# Changes to a minibinder against a MerR family regulator

The surface covered by this 64-residue minibinder, on a MerR family transcriptional regulator from Bacillaceae, combined an exposed strand edge with hydrophobic helix faces bordered by charged residues. The binder's first strand paired with that edge, while its second strand and helix lay against the surrounding helices and loops. All structures and binding effects here were computed, not measured.

Target sequence: MNIYTANELTELLQQYDSTLKLRTIRYYTQLSLLPPLELVGNKRVYTDKHLIYGKAILTLTRTGETLGNIQNVLKDLSYQDIERVANQLEFINSENVLHQETHLINDSVAITLDTNLSPIMKQKVIQSVSQLFHNGDTHNGN

Starting binder: NKDGSIITIILSIKDPKTGKIREYYIFPNPNDFDTEDEMFDEIKKLLKIYVPFALKRWKELLKQ

In silico complex, binder last:
């Protein structure tokens, strides 16, 4: 398990958002968006767990959601699900717009799919989004 | 893209009050999975995180 100062954690996360400030990491800590700091000797430190949470927060801030809503999402997630969200961050700035198709689910919801997905996979993804938004209304609940 | 094997999936949700688009990204790497079904299961886990979060917020906004 790696441990970090606030400054070291900030530097690691700046790889994904160069505008991230040390005061932002301290603010996230004060808001409890990040887990409680761990005590090592007489010092409170950040760990790899905090790095994963930081990545998840950065992934979600790109959606335009408020910090309050992001906090509510993170509170309800298992650590494994937080890791899933965090792992998306590395690829968000990839240039991949030329090989995509967009499907409207309704007036407010669309899903954009890489053309490299098989037709069966595309249909499964479209169906899953539709089912989640309709809360099972599209069929007898599976 | 940086890795030709990474697949891009974007869930886009329009805020009904402001018209602002929120984008939720899913980047499965087919090389991490033995089968397409395993890859789909991972995609579905992320959709289950993103969709209820966005839908709850959308429903709250519509009640105003």
């Amino acid at each position: 398990m790696n441990i970090y100062t606030a400054n070291e954690l900030t530097e690691l996360l700046q790889q994904y958002d160069s505008t991230l400030k040390l005061r932002t990491i301290r603010y996230y800590t004060q808001l409890s968006l990040l887990p409680p700091l761990e005590l090592v000797g007489n010092k409170r430190v950040y760990t790899d767990k905090h790095l994963i949470y930081g990545k998840a927060i950065l992934t979600l801030t790109r959606t335009g959601e408020t910090l309050g809503n992001i906090q509510n999402v993170l509170k309800d997630l298992s650590y494994q699900d937080i890791e899933r969200v965090a792992n998306q961050l590395e690829f968000i700035n990839s240039e991949n717009v030329l090989h995509q198709e967009t499907h409207l689910i309704n007036d407010s919801v669309a899903i954009t799919l890489d053309t490299n997905l098989s037709p069966i996979m595309k249909q499964k993804v479209i169906q899953s989004v539709s089912q989640l938004f309709h809360n099972g209304d599209t069929h007898n609940g599976n | 893209n940086k890795d030709g094997s990474i697949i891009t999936i974007i869930l886009s949700i329009k805020d009904p009050k402001t018209g602002k688009i929120r984008e939720y990204y899913i980047f499965p790497n087919p090389n991490d999975f033995d089968t397409e079904d395993e890859m789909f299961d991972e995609i579905k886990k992320l959709l289950k995180i993103y969709v209820p979060f966005a839908l709850k917020r959308w429903k709250e906004l519509l009640k105003q």

Each round changed the current lead, initially the starting binder.

## Round 1: I6P+F53Y

Binder loop residue I6 rested on target F91, and helix residue F53 on target E65, N69 and V73. Predicted binding stayed about where it was. Both replacements kept those contacts. The tyrosine added hydrogen bonds to N69, perhaps offset by binder R22 losing its packing.

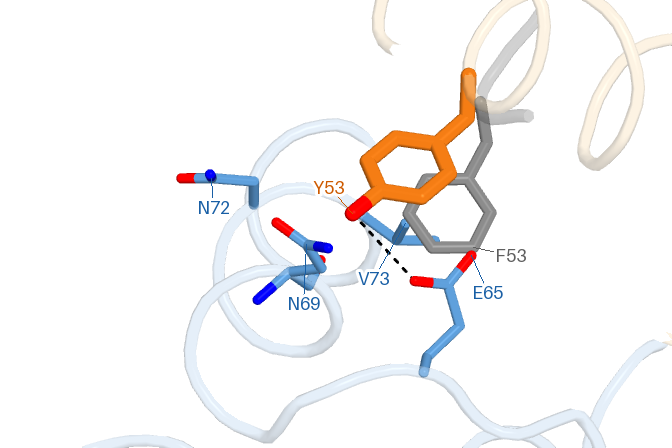
F53Y near target E65, N69, N72 and V73, with the old side chain gray, the new one orange and target residues blue. In every panel, a dashed line is a polar contact in that particular model; only those that persist from model to model count as bonds in the text.

## Round 2: Y24R+D37F

Y24, on the second strand, lay against target T63 and hydrogen-bonded to E65, while helix residue D37 formed a salt bridge with target K124. Relative to the current lead, the pair seemed to disfavor complex formation in the model. R24 gained a salt bridge to E65, but F37 merely leaned on K124. Losing either the tyrosine ring or the lysine's charge partner could have been responsible.

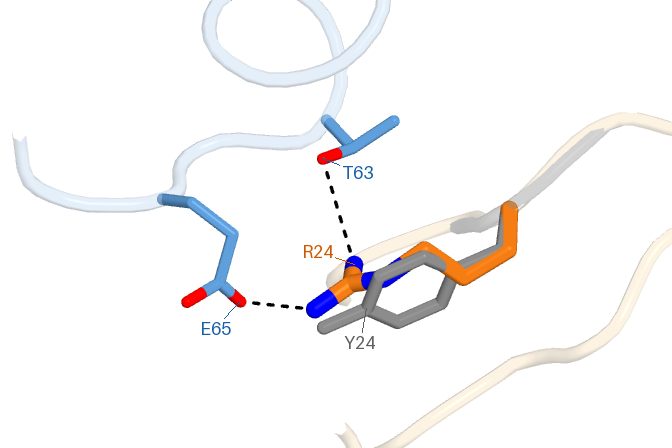
Y24R beside target T63 and E65.

## Round 3: Y24Q+E42Q

This round replaced Y24, the partner of target T63 and E65, along with helix residue E42, which paired with target R84. The changes were expected to weaken binding greatly. No reliable pose emerged, so the new contacts were unknown. Neutralizing E42 may have left the nearby binder K45 and target R84 repelling each other.

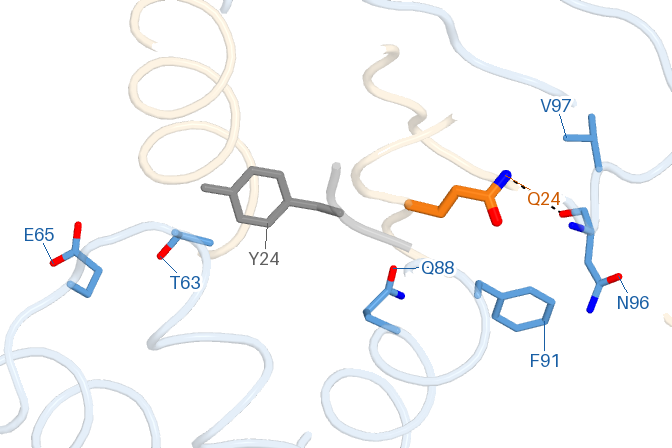
Y24Q with target T63, E65, Q88, F91, N96 and V97.

## Round 4: L11N+E36L

L11, on the first strand, contacted target I111; helix residue E36 touched target M121 and hydrogen-bonded to S118. In this variant, predicted recognition was far poorer than in the current lead. N11 only grazed the target strand, and L36 kept M121 without the hydrogen bond. A polar amide probably suited the hydrophobic surroundings poorly, though either change could have contributed.

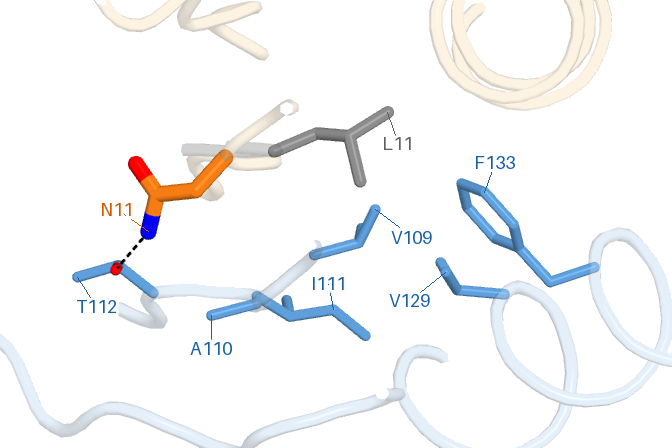
L11N among target V109, A110, I111, T112, V129 and F133.

## Round 5: K2N+W58S

Loop residue K2 had no lasting target contact, and helix residue W58 just brushed target S108. Computed binding remained much the same. Neither replacement engaged the target, suggesting that both positions were peripheral in this design.

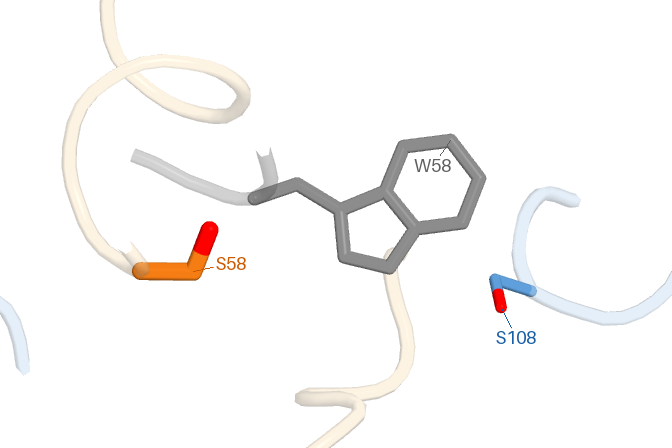
W58S near target S108.

## Round 6: K2R+Y25H

K2 made no persistent contact, whereas Y25, on the second strand, sat against target I92. The modelled changes seemed to leave complex formation essentially unaffected. R2 stayed free, and H25 still reached I92, so a smaller ring apparently sufficed.

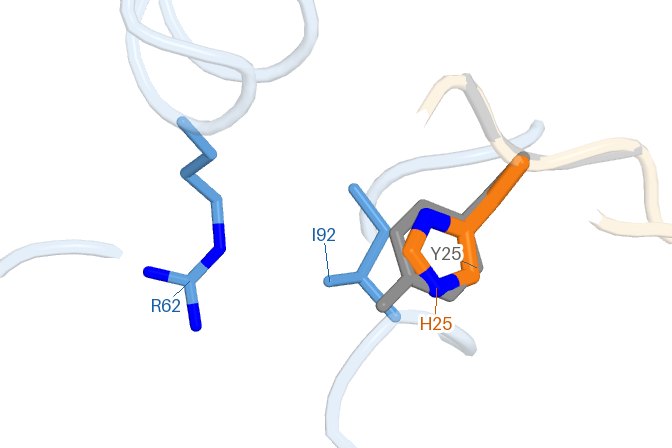
Y25H beside target R62 and I92.

## Round 7: I9V+R57M

I9, on the first strand, nestled against target I111, L113 and L117, while helix residue R57 skimmed target E65 and N69. The pair was expected to leave binding roughly as it was. V9 lost L117, and M57 settled against N69. Valine's branched, nonpolar shape probably preserved the main strand packing.

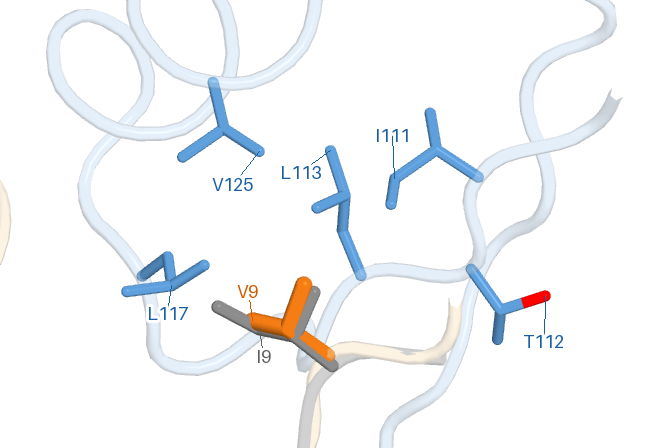
I9V among target I111, T112, L113, L117 and V125.

## Round 8: Y24T+Y25S

These neighboring tyrosines covered target T63 and I92, with Y24 also bonding to E65. Predicted recognition of the target fell far below that of the current lead. T24 kept T63 but lost the hydrogen bond, and S25 left I92, only grazing Q88. The short side chains probably could not span the gap to the target.

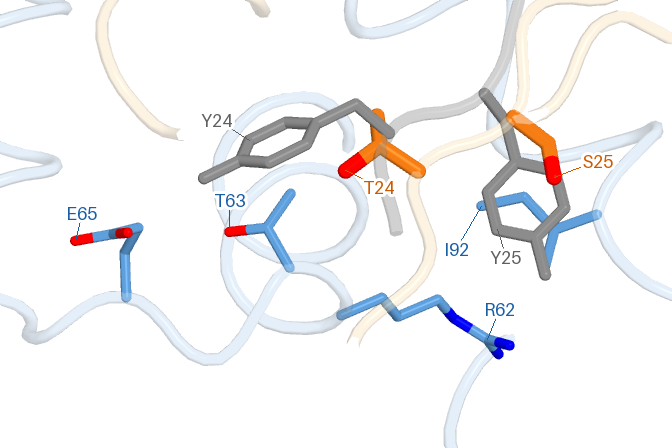
Y24T+Y25S with target R62, T63, E65 and I92.

## Round 9: L46F+Y50H

On the binder helix, L46 fitted against target R84, V85 and Q88, while Y50 lightly touched target T59, L60, V85 and Q88. Modelled binding got worse. F46 scarcely reached R84, H50 made no consistent contact, and binder R22 lost its salt bridge to target E65. The bulkier phenylalanine may have fitted poorly enough to shift the binder.

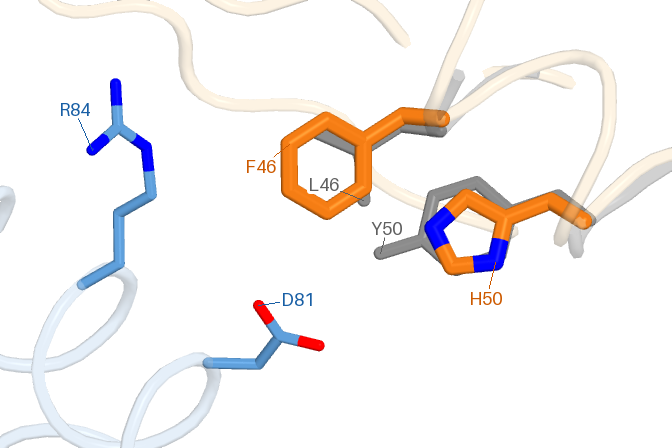
L46F+Y50H near target D81 and R84, with the old binder laid onto the new pose.

## Round 10: I10V+K48A

I10, on the first strand, touched target T112 and paired with its backbone; helix residue K48 rested on target L132. Compared with the current lead, predicted complex formation seemed little changed. V10 preserved both interactions, while A48 lost contact. The lysine's packing was apparently dispensable.

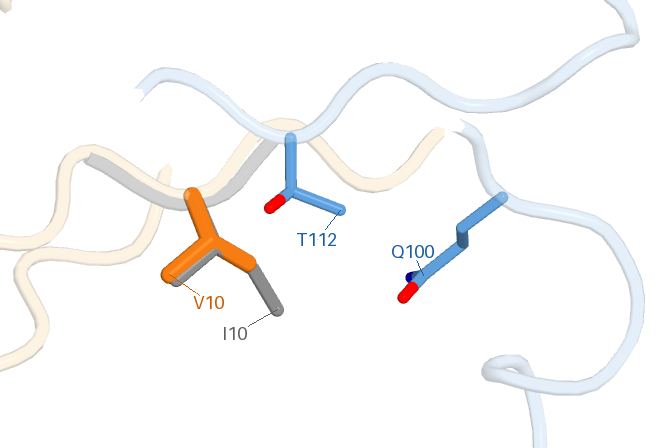
I10V beside target Q100 and T112.

## Round 11: E23V+L46M

E23, on the second strand, brushed target T63, and L46 lay against target R84, V85 and Q88. The changes were expected to weaken binding. Both replacements kept the same partners, although binder R22 slipped off T63. The contacts offered little explanation, but leucine may have fitted more snugly than flexible methionine.

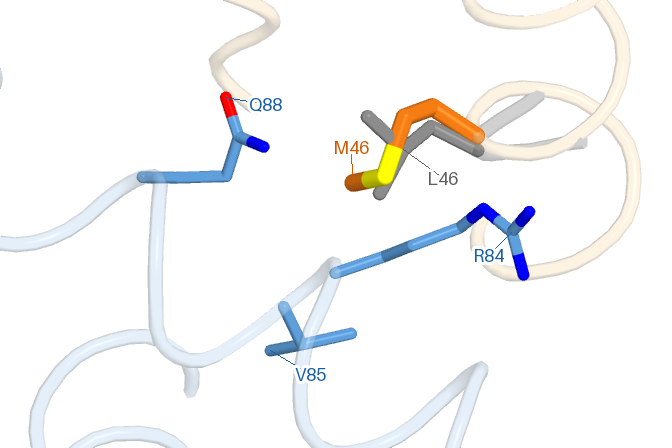
L46M against target R84, V85 and Q88.

## Round 12: R22Y+E36D

R22, on the second strand, touched target T63 and formed a salt bridge with E65; E36 contacted target S118 and M121. Here, predicted recognition improved over the current lead. Y22 lay across G64 and E65, and binder K20 gained a hydrogen bond to the G64 backbone. D36 kept M121 but lacked the S118 bond. A flat ring may have suited the glycine-containing loop, though its effect was not isolated. Both changes were carried forward.

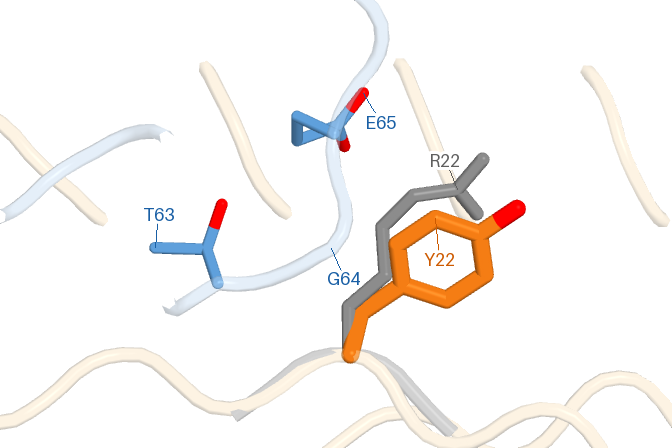
R22Y beside target T63, G64 and E65.

## Round 13: Y25P+F27E

Y25 touched target I92, and loop residue F27 covered target Q88, F91 and I92, with a backbone hydrogen bond to Q88. Predicted binding held about level. P25 kept I92, and both new residues bonded to Q88 through their backbones. E27 lost the ring's packing, but binder N29 picked up F91, possibly compensating. The lead was unchanged.

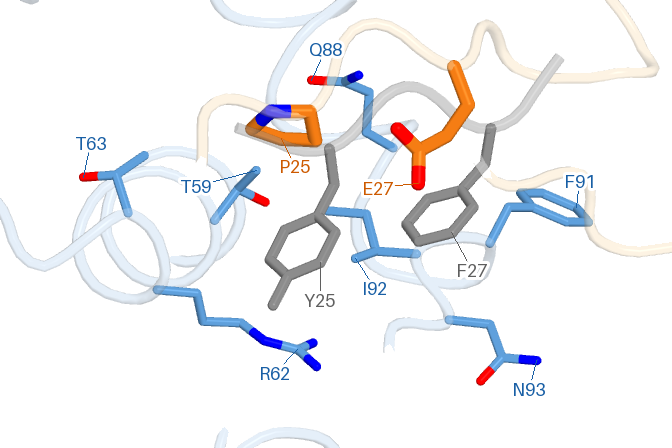
Y25P+F27E with target T59, R62, T63, Q88, F91, I92 and N93.

## Round 14: I7R+F53V

Loop residue I7 lay against target D114, N116 and L117, and F53 against target E65, N69, I70 and V73. Relative to the current lead, the pair seemed to favor complex formation in the model. R7 kept the same partners, while V53 retained only E65 and V73. Binder T8, S12 and Y25 gained contacts with target Q100, A110 and R62, respectively. The smaller valine may have let the binder settle, or arginine may have complemented acidic D114, although no salt bridge appeared. Both changes joined the lead.

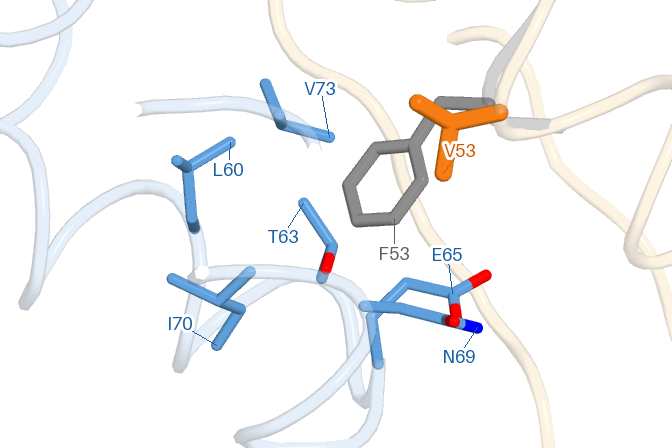
F53V among target L60, T63, E65, N69, I70 and V73.

## Round 15: F27D+Y50V

F27 covered target Q88, F91 and I92, while Y50 skimmed target T59, L60, V85 and Q88. The pair was expected to weaken binding severely. D27 kept F91 and the backbone bond to Q88, V50 lost contact, and binder I6 and R7 shed packing. Since an acid at position 27 had been tolerated alongside Y25P, Y50 may have mattered more than its light contacts suggested.

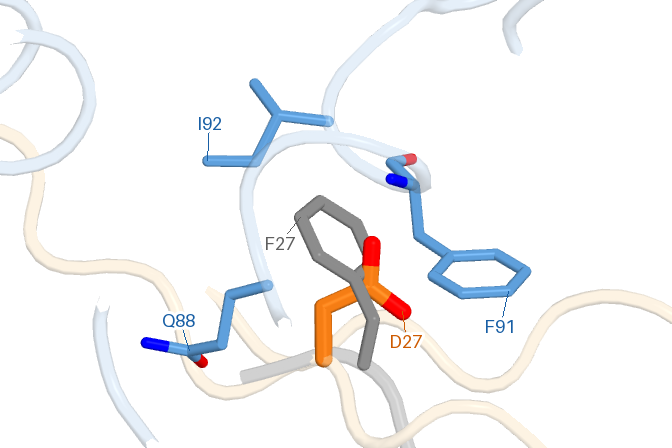
F27D beside target Q88, F91 and I92.

## Round 16: I6F+Y22K

I6 touched target F91, and Y22 covered target G64 and E65. Computed recognition was far poorer in this variant than in the current lead. F6 kept F91 and added S94. K22 hydrogen-bonded to the G64 backbone but lost the packing, and binder K20 lost its own bond there. This fitted a preference for a ring over a basic chain at position 22, though I6F could also have contributed.

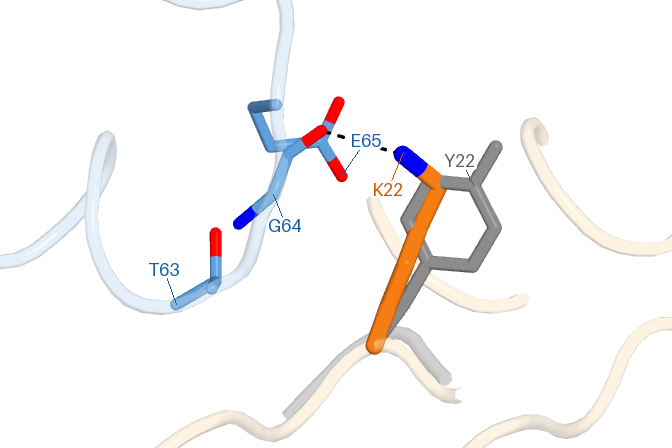
Y22K beside target T63, G64 and E65.

## Round 17: T8V+I10V

On the first strand, T8 touched target Q100 and hydrogen-bonded to D114, while I10 paired with target T112. Predicted binding declined. Both valines kept the backbone pairing, but binder S12 lost a bond to target A110. Because I10V had been tolerated earlier, T8V was the likelier cause, perhaps through removing a hydroxyl from polar surroundings.

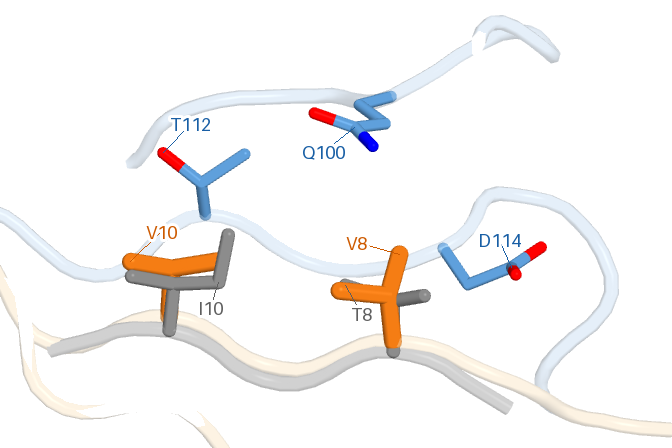
T8V+I10V with target Q100, T112 and D114.

## The resulting design

The best design overall came from round 14 and carried I7R+R22Y+E36D+F53V. Its predicted binding was far better than that of the starting binder, and its interface was modelled with confidence.

Final binder: NKDGSIRTIILSIKDPKTGKIYEYYIFPNPNDFDTDDEMFDEIKKLLKIYVPVALKRWKELLKQ

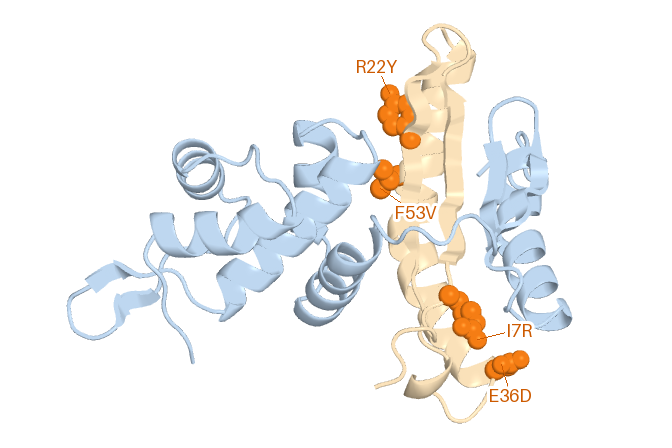
The final complex, with the target pale blue, the binder pale orange and side chains that differ from the start as orange spheres.

## What this target wants from a binder

The predictions favored a strand pairing through binder positions 8, 10, 12 and 14 with target D114, T112, A110 and S108. Threonine was preferred at 8, with hydrophobic side chains at 9 and 11. On the second strand, they favored tyrosines at 22 and 24 against target T63 to E65, and a residue at 25 able to reach target I92.

Along the binder helix, the favored design placed F40, I43, L47, I49 and L55 on hydrophobic target surfaces, although these went untested. It kept L46 and Y50 near target V85 and Q88, and acids at 37 and 42 opposite target K124 and R84. Valine at 53 with arginine at 7, and aspartate at 36 with Y22, accompanied the predicted gains.

Changes to avoid included replacing Y24, L46 or Y50, putting lysine at 22 or a polar residue at 11, and removing those acids. Because every round paired its changes, these preferences remained inferences, firmest where different substitutions pointed the same way.